User: The target is a glutathione S-transferase family protein from Halomonas.

Target sequence: MPLSSGAIWRRHLLPSSPAARAQVDQWLSFIVTEMEQPLWNQAKHKFALPTDKRVPAILPVCAWEFQRALSALERRYNGQENLVGNTFTLADLFLTHTLSWAVSMKHRLPEPLLAYRERHIQRAAMARAIEKEQAAAES

Starting binder: SAERQWKVVPKGEISPENLYLARRILELVSAEFDPDAPDFREEFTELLRELGLTDVEVVPDDQ

Predicted structure:
């Protein structure tokens, strides 16, 4: 199988051990429910909903809920390069995206999480550049 | 070559949380990897199966 095939990315996104898979599942659940929900509510009431459906008073609550989720994340994050094991997994893909979403919504992130995000942005940019070069060579 | 887009649709009864998760995974994987790759649909479908997200179907987003 080619290194750029979907089989390569699939095998890297999910670990094989049951304990590691459970950790990925726990991370996804936390990110989707505790982090993304306040971000989505913030986005809905700032610009995604029709103007007459927006409730500006909820925005401070969204900020408070997101900061609470960040505090919980900080207690779980110990400076590791990858959230589960020693490889990039779906948990890292989700967290990196959610942290970028938080930055775009003007949330302030603790320095360890900013560093984590930056490392994974650089990883993704390198992966895209490699794939673009392979696609050009195959055309 | 034509650009491929995929969508996740229910195949039966599915919880709103699982449908959201499957669609979110599609968004993020499509941003990280090439959705035009010939094996993308099959590999993404297998990823969903490994996650237990089996009450969905991955179909072309042309309708």
């Amino acid at each position: 199988m080619p290194l750029s095939s979907g089989a390569i990315w699939r095998r890297h996104l999910l670990p094989s051990s049951p304990a590691a898979r459970a950790q990925v599942d726990q991370w996804l659940s936390f990110i989707v429910t505790e982090m993304e929900q306040p971000l989505w509510n913030q986005a809905k009431h700032k610009f995604a909903l029709p103007t007459d459906k927006r409730v500006p008073a909820i925005l401070p609550v969204c900020a408070w809920e997101f900061q609470r989720a960040l505090s919980a994340l900080e207690r779980r994050y110990n400076g590791q390069e990858n959230l589960v094991g020693n490889t990039f997994t779906l948990a890292d893909l989700f967290l990196t995206h959610t942290l970028s979403w938080a930055v775009s919504m003007k949330h302030r992130l603790p320095e360890p999480l900013l560093a984590y995000r930056e490392r994974h942005i650089q990883r993704a940019a390198m992966a895209r550049a490699i794939e673009k070069e392979q696609a050009a060579a195959e055309s | 070559s034509a650009e491929r887009q995929w969508k996740v649709v229910p195949k039966g009864e599915i919880s709103p949380e699982n449908l959201y998760l499957a669609r979110r995974i599609l968004e993020l994987v499509s941003a990280e990897f090439d959705p035009d790759a010939p094996d993308f649909r099959e590999e993404f479908t297998e990823l969903l199966r490994e996650l237990g997200l089996t009450d969905v179907e991955v179909v072309p987003d042309d309708q």

All structures and outcomes here are computed predictions for the binding interface, not measurements.

The first mutant is L21I/L28F/E50D. Binder L21 touches target F94, L28 sits against target L93, F94 and H97, and E50 pairs with target R10. What's the predicted effect on binding?

Expert: Strongly negative. F28 and D50 keep the old contacts, but I21 leaves F94, and binder R24 loses its hydrogen bond to target H97. Altered side-chain shapes may fit the first helix less well against the target. The starting binder remains the working design.

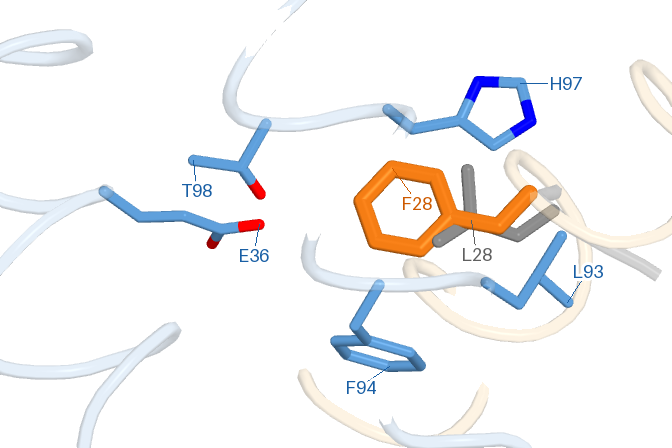
L28F near target L93, F94 and H97, with the old side chain gray, the new one orange and target residues blue. Here and below, any dashes link polar atoms that lie close in one sampled model; the discussion ignores those that don't recur across predictions.

User: In R24Y/E50F, R24 starts out salt-bridged to target E36 and touching F94 and H97, while E50 pairs with target R10. Is the prediction stronger, weaker or unchanged binding?

Expert: Much weaker in the prediction. Y24 hydrogen-bonds to E36 and H97, and F50 rests on target L14, but neither is charged. Both salt bridges disappear, as do binder Y20's contacts, which probably outweighs the new packing.

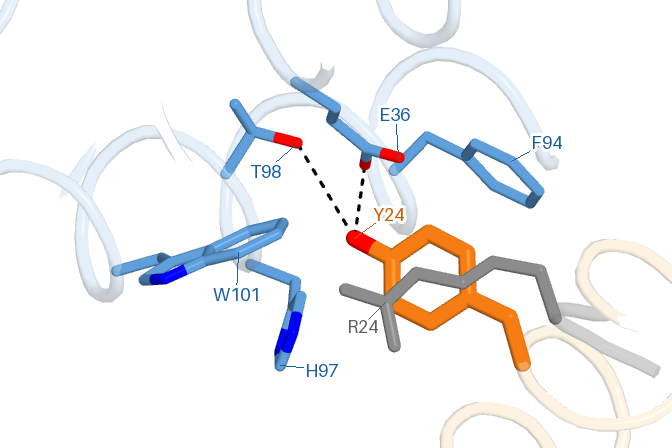
R24Y with target E36, F94 and H97.

User: Binder V29 touches target W9, and A31 grazes target R128. Is V29L/A31I expected to bind more tightly than the working design?

Expert: Yes, tighter binding is predicted. L29 reaches target L93 as well as W9, and I31 brushes H97 and R128. Extra nonpolar coverage may help, though neither mutation is isolated. This becomes the working design.

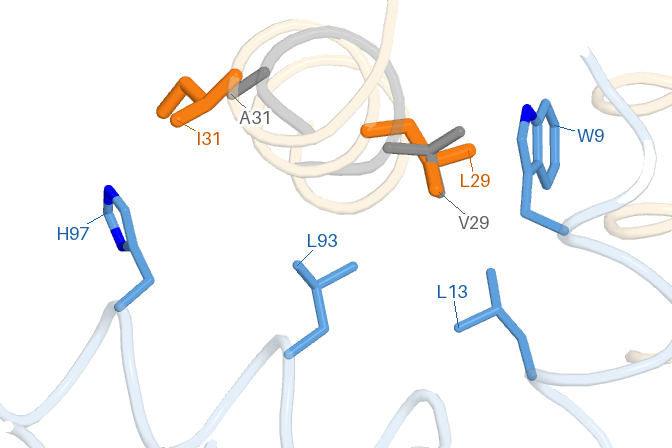
V29L/A31I with target W9, L93 and H97.

User: Binder L28 lies against target L93, F94 and H97, and I31 brushes H97 and R128. Can L28I/I31A be regarded as beneficial?

Expert: No, it is predicted to be detrimental. I28 keeps the same neighbors, while A31 loses contact. Binder E32 gains a salt bridge to target R128, but the shorter alanine or isoleucine's different branching may leave a looser fit.

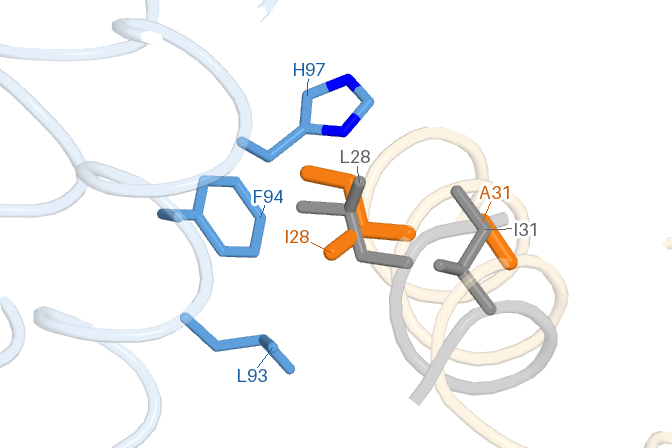
L28I/I31A with target L93, F94 and H97.

User: L28S/I31Y/D39I changes those same positions, plus loop residue D39, which touches target A7. What's the effect?

Expert: Negative, as modelled. S28 hydrogen-bonds to target H97, Y31 only skims I121 and R128, and I39 moves to S5 and G6. Binder R24 gains a hydrogen bond to target T98, but F40 leaves target W9. Serine probably covers the nonpolar L93 and F94 patch poorly.

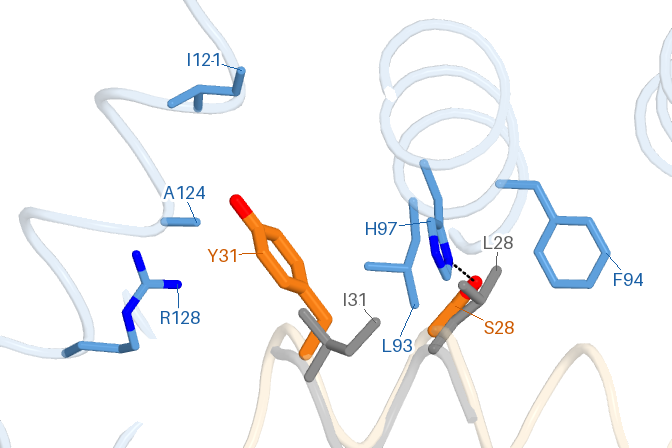
L28S/I31Y with target L93, F94, H97, I121 and R128.

User: Binder F33 and F40 both rest on target W9. Where does F33R/F40W fall: stronger, weaker or unchanged?

Expert: It is a weaker predicted binder. R33 stays on W9 and adds a salt bridge to target E131, but W40 loses steady contact. Despite some extra packing elsewhere, W9 seems better served by the phenylalanines.

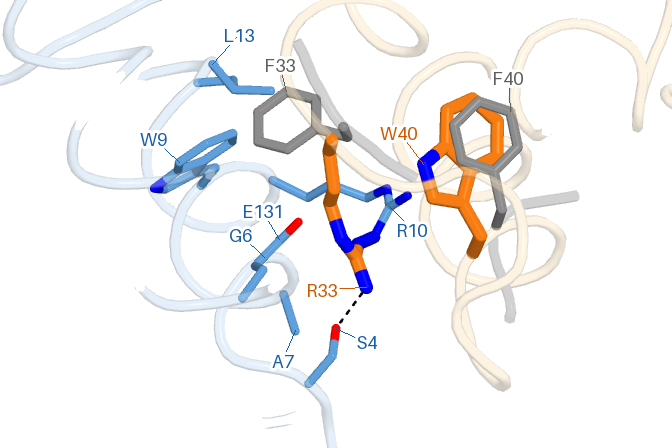
F33R/F40W with target W9 and E131.

User: Binder Y20 touches target V32 and hydrogen-bonds to E36, R24 pairs with E36, and L51 touches target L14 and L90. Does Y20F/R24Y/L51M bind more tightly?

Expert: No, predicted binding is far weaker, and the binder shifts position. F20, lacking the hydroxyl, loses contact. Y24 hydrogen-bonds to E36 without a salt bridge, M51 keeps only L90, and binder F40 leaves target W9. Weakening the hold on E36 from both positions is a likely contributor.

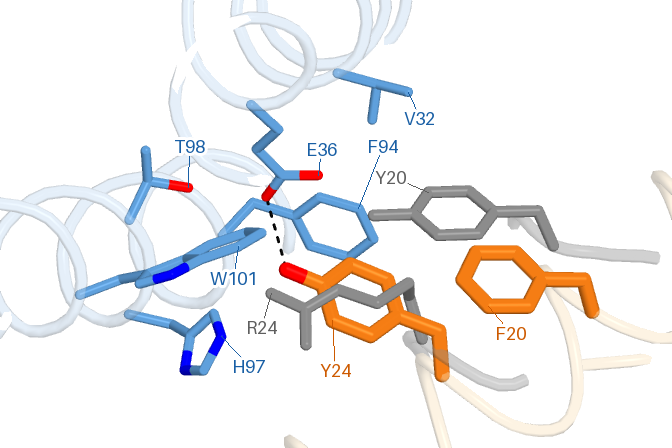
R24Y/Y20F with target V32, E36, F94 and H97.

User: Binder E3 has no steady contact. E50 pairs with target R10, and its backbone hydrogen-bonds to target R21. Is E3A/E50D beneficial?

Expert: No, it is predicted to be inconsequential, so the working design stays. A3 makes no contact either. D50 keeps the backbone bond but loses the salt bridge, suggesting that this pairing is not essential.

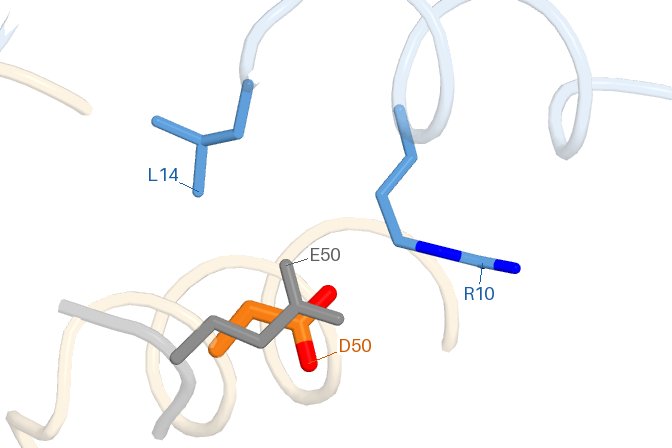
E50D with target R10 and L14.

User: Binder Y20 holds target V32 and E36, loop residue A37 has no steady contact, and L51 covers target L14 and L90. What's the effect of Y20E/A37L/L51Q?

Expert: Strongly negative in the prediction, with no reliable binding arrangement from which to read contacts. Plausibly, E20 repels target E36, and polar Q51 suits the target's leucines poorly.

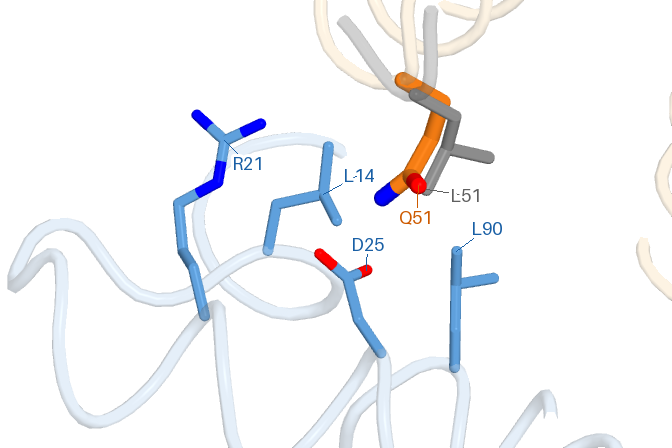
L51Q with target L14, R21, D25 and L90.

User: In the binder's second helix, F44 grazes target W9, E46 touches R10, and L51 covers L14 and L90. Is F44E/E46A/L51V stronger, weaker or unchanged?

Expert: Weaker, by the prediction. E44 and A46 make no steady contact, V51 reaches only L14, and binder F40 loses target W9. Smaller side chains probably leave this helix less well seated.

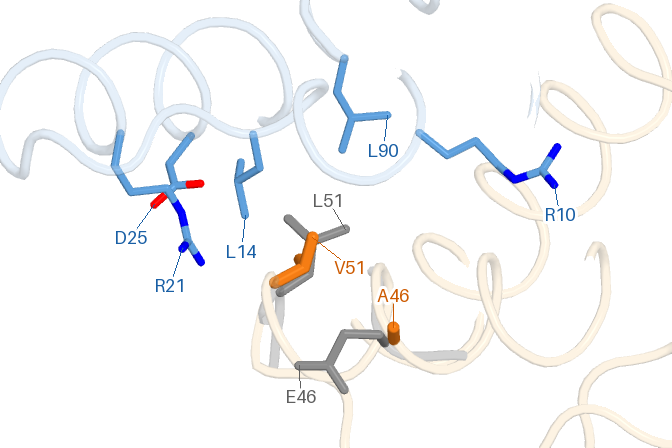
L51V/E46A with target R10, L14 and L90.

User: F44I/E46L/E50D changes F44, which grazes target W9, and E46 and E50, which both touch target R10. Does it bind more tightly?

Expert: Yes, it is predicted to, and it becomes the working design. I44 still grazes W9, L46 lies against R10, and D50 makes the salt bridge and backbone bond. Leucine may suit the nonpolar stem of the arginine, but the largely unchanged contacts don't explain the gain.

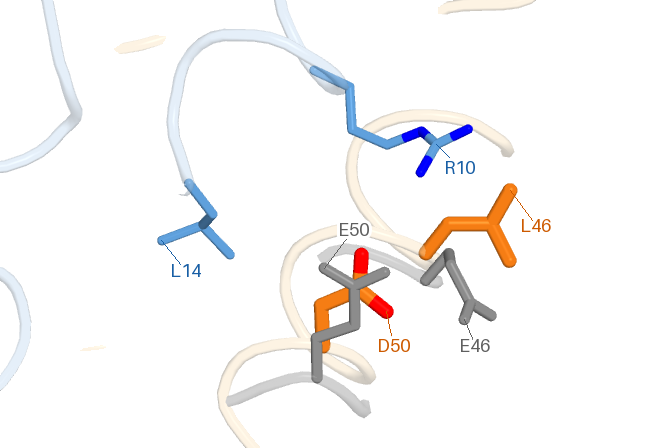
E50D/E46L with target R10 and L14.

User: In the first helix, binder P16 has no steady contact, I25 touches target F94, and L29 touches target W9 and L93. Is P16A/I25T/L29V beneficial?

Expert: Yes, a benefit is predicted, and all three mutations carry forward. A16 makes no contact, T25 touches target L90 and F94, and V29 keeps only W9. Smaller side chains might let the helix settle better. The return to valine suggests L29 was not indispensable.

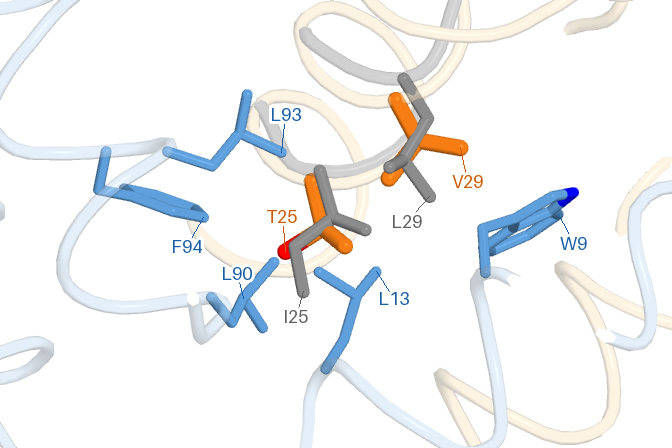
L29V/I25T with target W9, L90, L93 and F94.

User: Binder E17 grazes target T33, T25 touches L90 and F94, and L46 lies on R10. What's the effect of E17A/T25I/L46R?

Expert: The computed effect is negative. A17 loses contact, I25 keeps the same partners, and binder L51 leaves target L90. R46 puts a positive charge beside target R10, so repulsion is a likely factor.

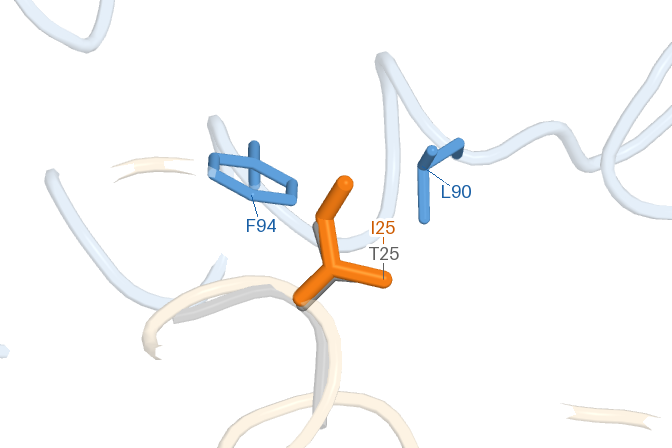
T25I with target L90 and F94.

User: Binder R24 pairs with target E36 and touches F94 and W101, while D50 pairs with target R10. Is R24W/D50I stronger, weaker or unchanged?

Expert: Far weaker, as modelled. W24 touches F94 and H97 but abandons E36, and I50 trades R10 for target L14. Binder T25 also loses F94, and I31 loses H97. Again, added packing seems unable to replace both salt bridges.

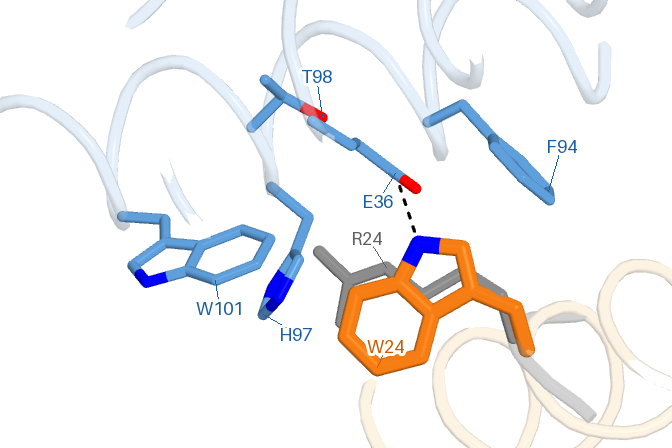
R24W with target E36, F94, H97 and W101.

User: Binder Y20 holds target V32 and E36, L47 touches R10 and L14, and L51 touches L14 and L90. Does Y20N/L47Q/L51Y bind more tightly?

Expert: No, predicted binding is much weaker, and no trustworthy placement emerges. N20 may be too short to reach E36, while polar Q47 and bulky Y51 may disrupt the packing around target L14.

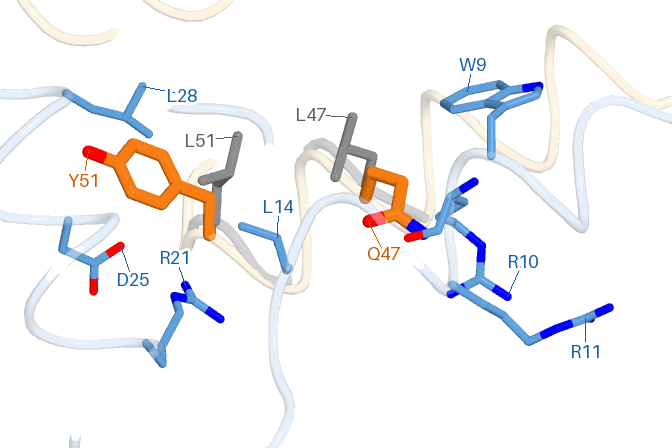
L51Y/L47Q laid onto the earlier design's pose, with target R10, L14 and R21.

User: Binder D34 sits near the like-charged target E131, E43 touches target A7 and W9 and pairs with R10, and D50 also pairs with R10. Is D34Y/E43R/D50L beneficial?

Expert: No, it is predicted to be detrimental. Y34 rests on target R128 and E131, R43 hydrogen-bonds to the backbone of target S5, and L50 touches L14. Target R10 loses both acidic partners and its contact with binder L47, probably outweighing the relief of repulsion at E131.

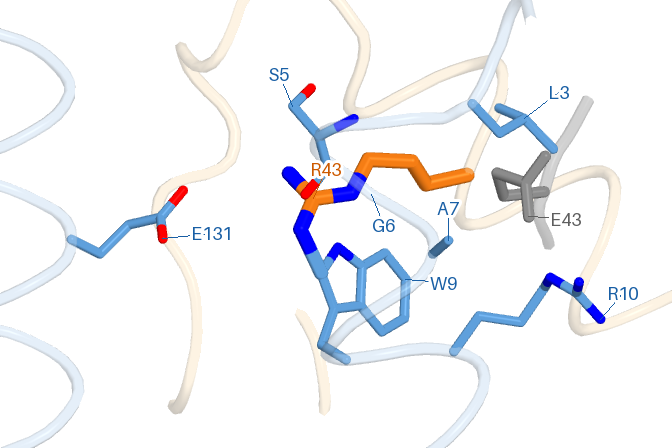
E43R with target S5, G6, W9 and R10.

User: Which design is best overall?

Expert: The P16A/I25T/L29V mutant, predicted to bind far better than the start. Relative to the starting binder, it carries P16A/I25T/A31I/F44I/E46L/E50D.

Final sequence: SAERQWKVVPKGEISAENLYLARRTLELVSIEFDPDAPDFREEITLLLRDLGLTDVEVVPDDQ

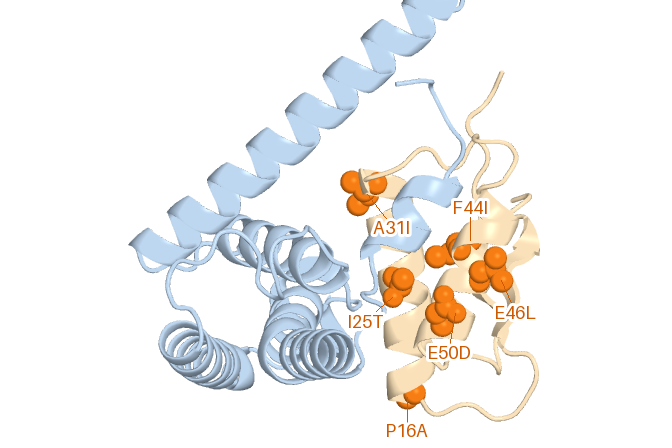
The final complex, with the target pale blue, the binder pale orange and side chains that differ from the start as orange spheres.

User: What does this target want from a binder?

Expert: Mutations came in groups, so individual roles are inferences. On the first helix, the predictions favor Y20 and R24, offering a hydroxyl and a positive charge to target E36. Every mutant replacing either fares far worse. They also favor leucines at binder positions 21 and 28 against the target's F94 patch, modest side chains such as T25 and V29, I31 beside target H97, and E32 paired with target R123.

Further along, they favor phenylalanines at binder positions 33 and 40 around target W9, and leucines at 47 and 51 over target L14 and L90. Target R10 is best met by acids at 43 and 50, with leucine at 46.

The predictions argue against aromatic replacements for binder R24, polar or resized replacements for its interface leucines, positive charges near target R10, and trading salt bridges for nonpolar bulk.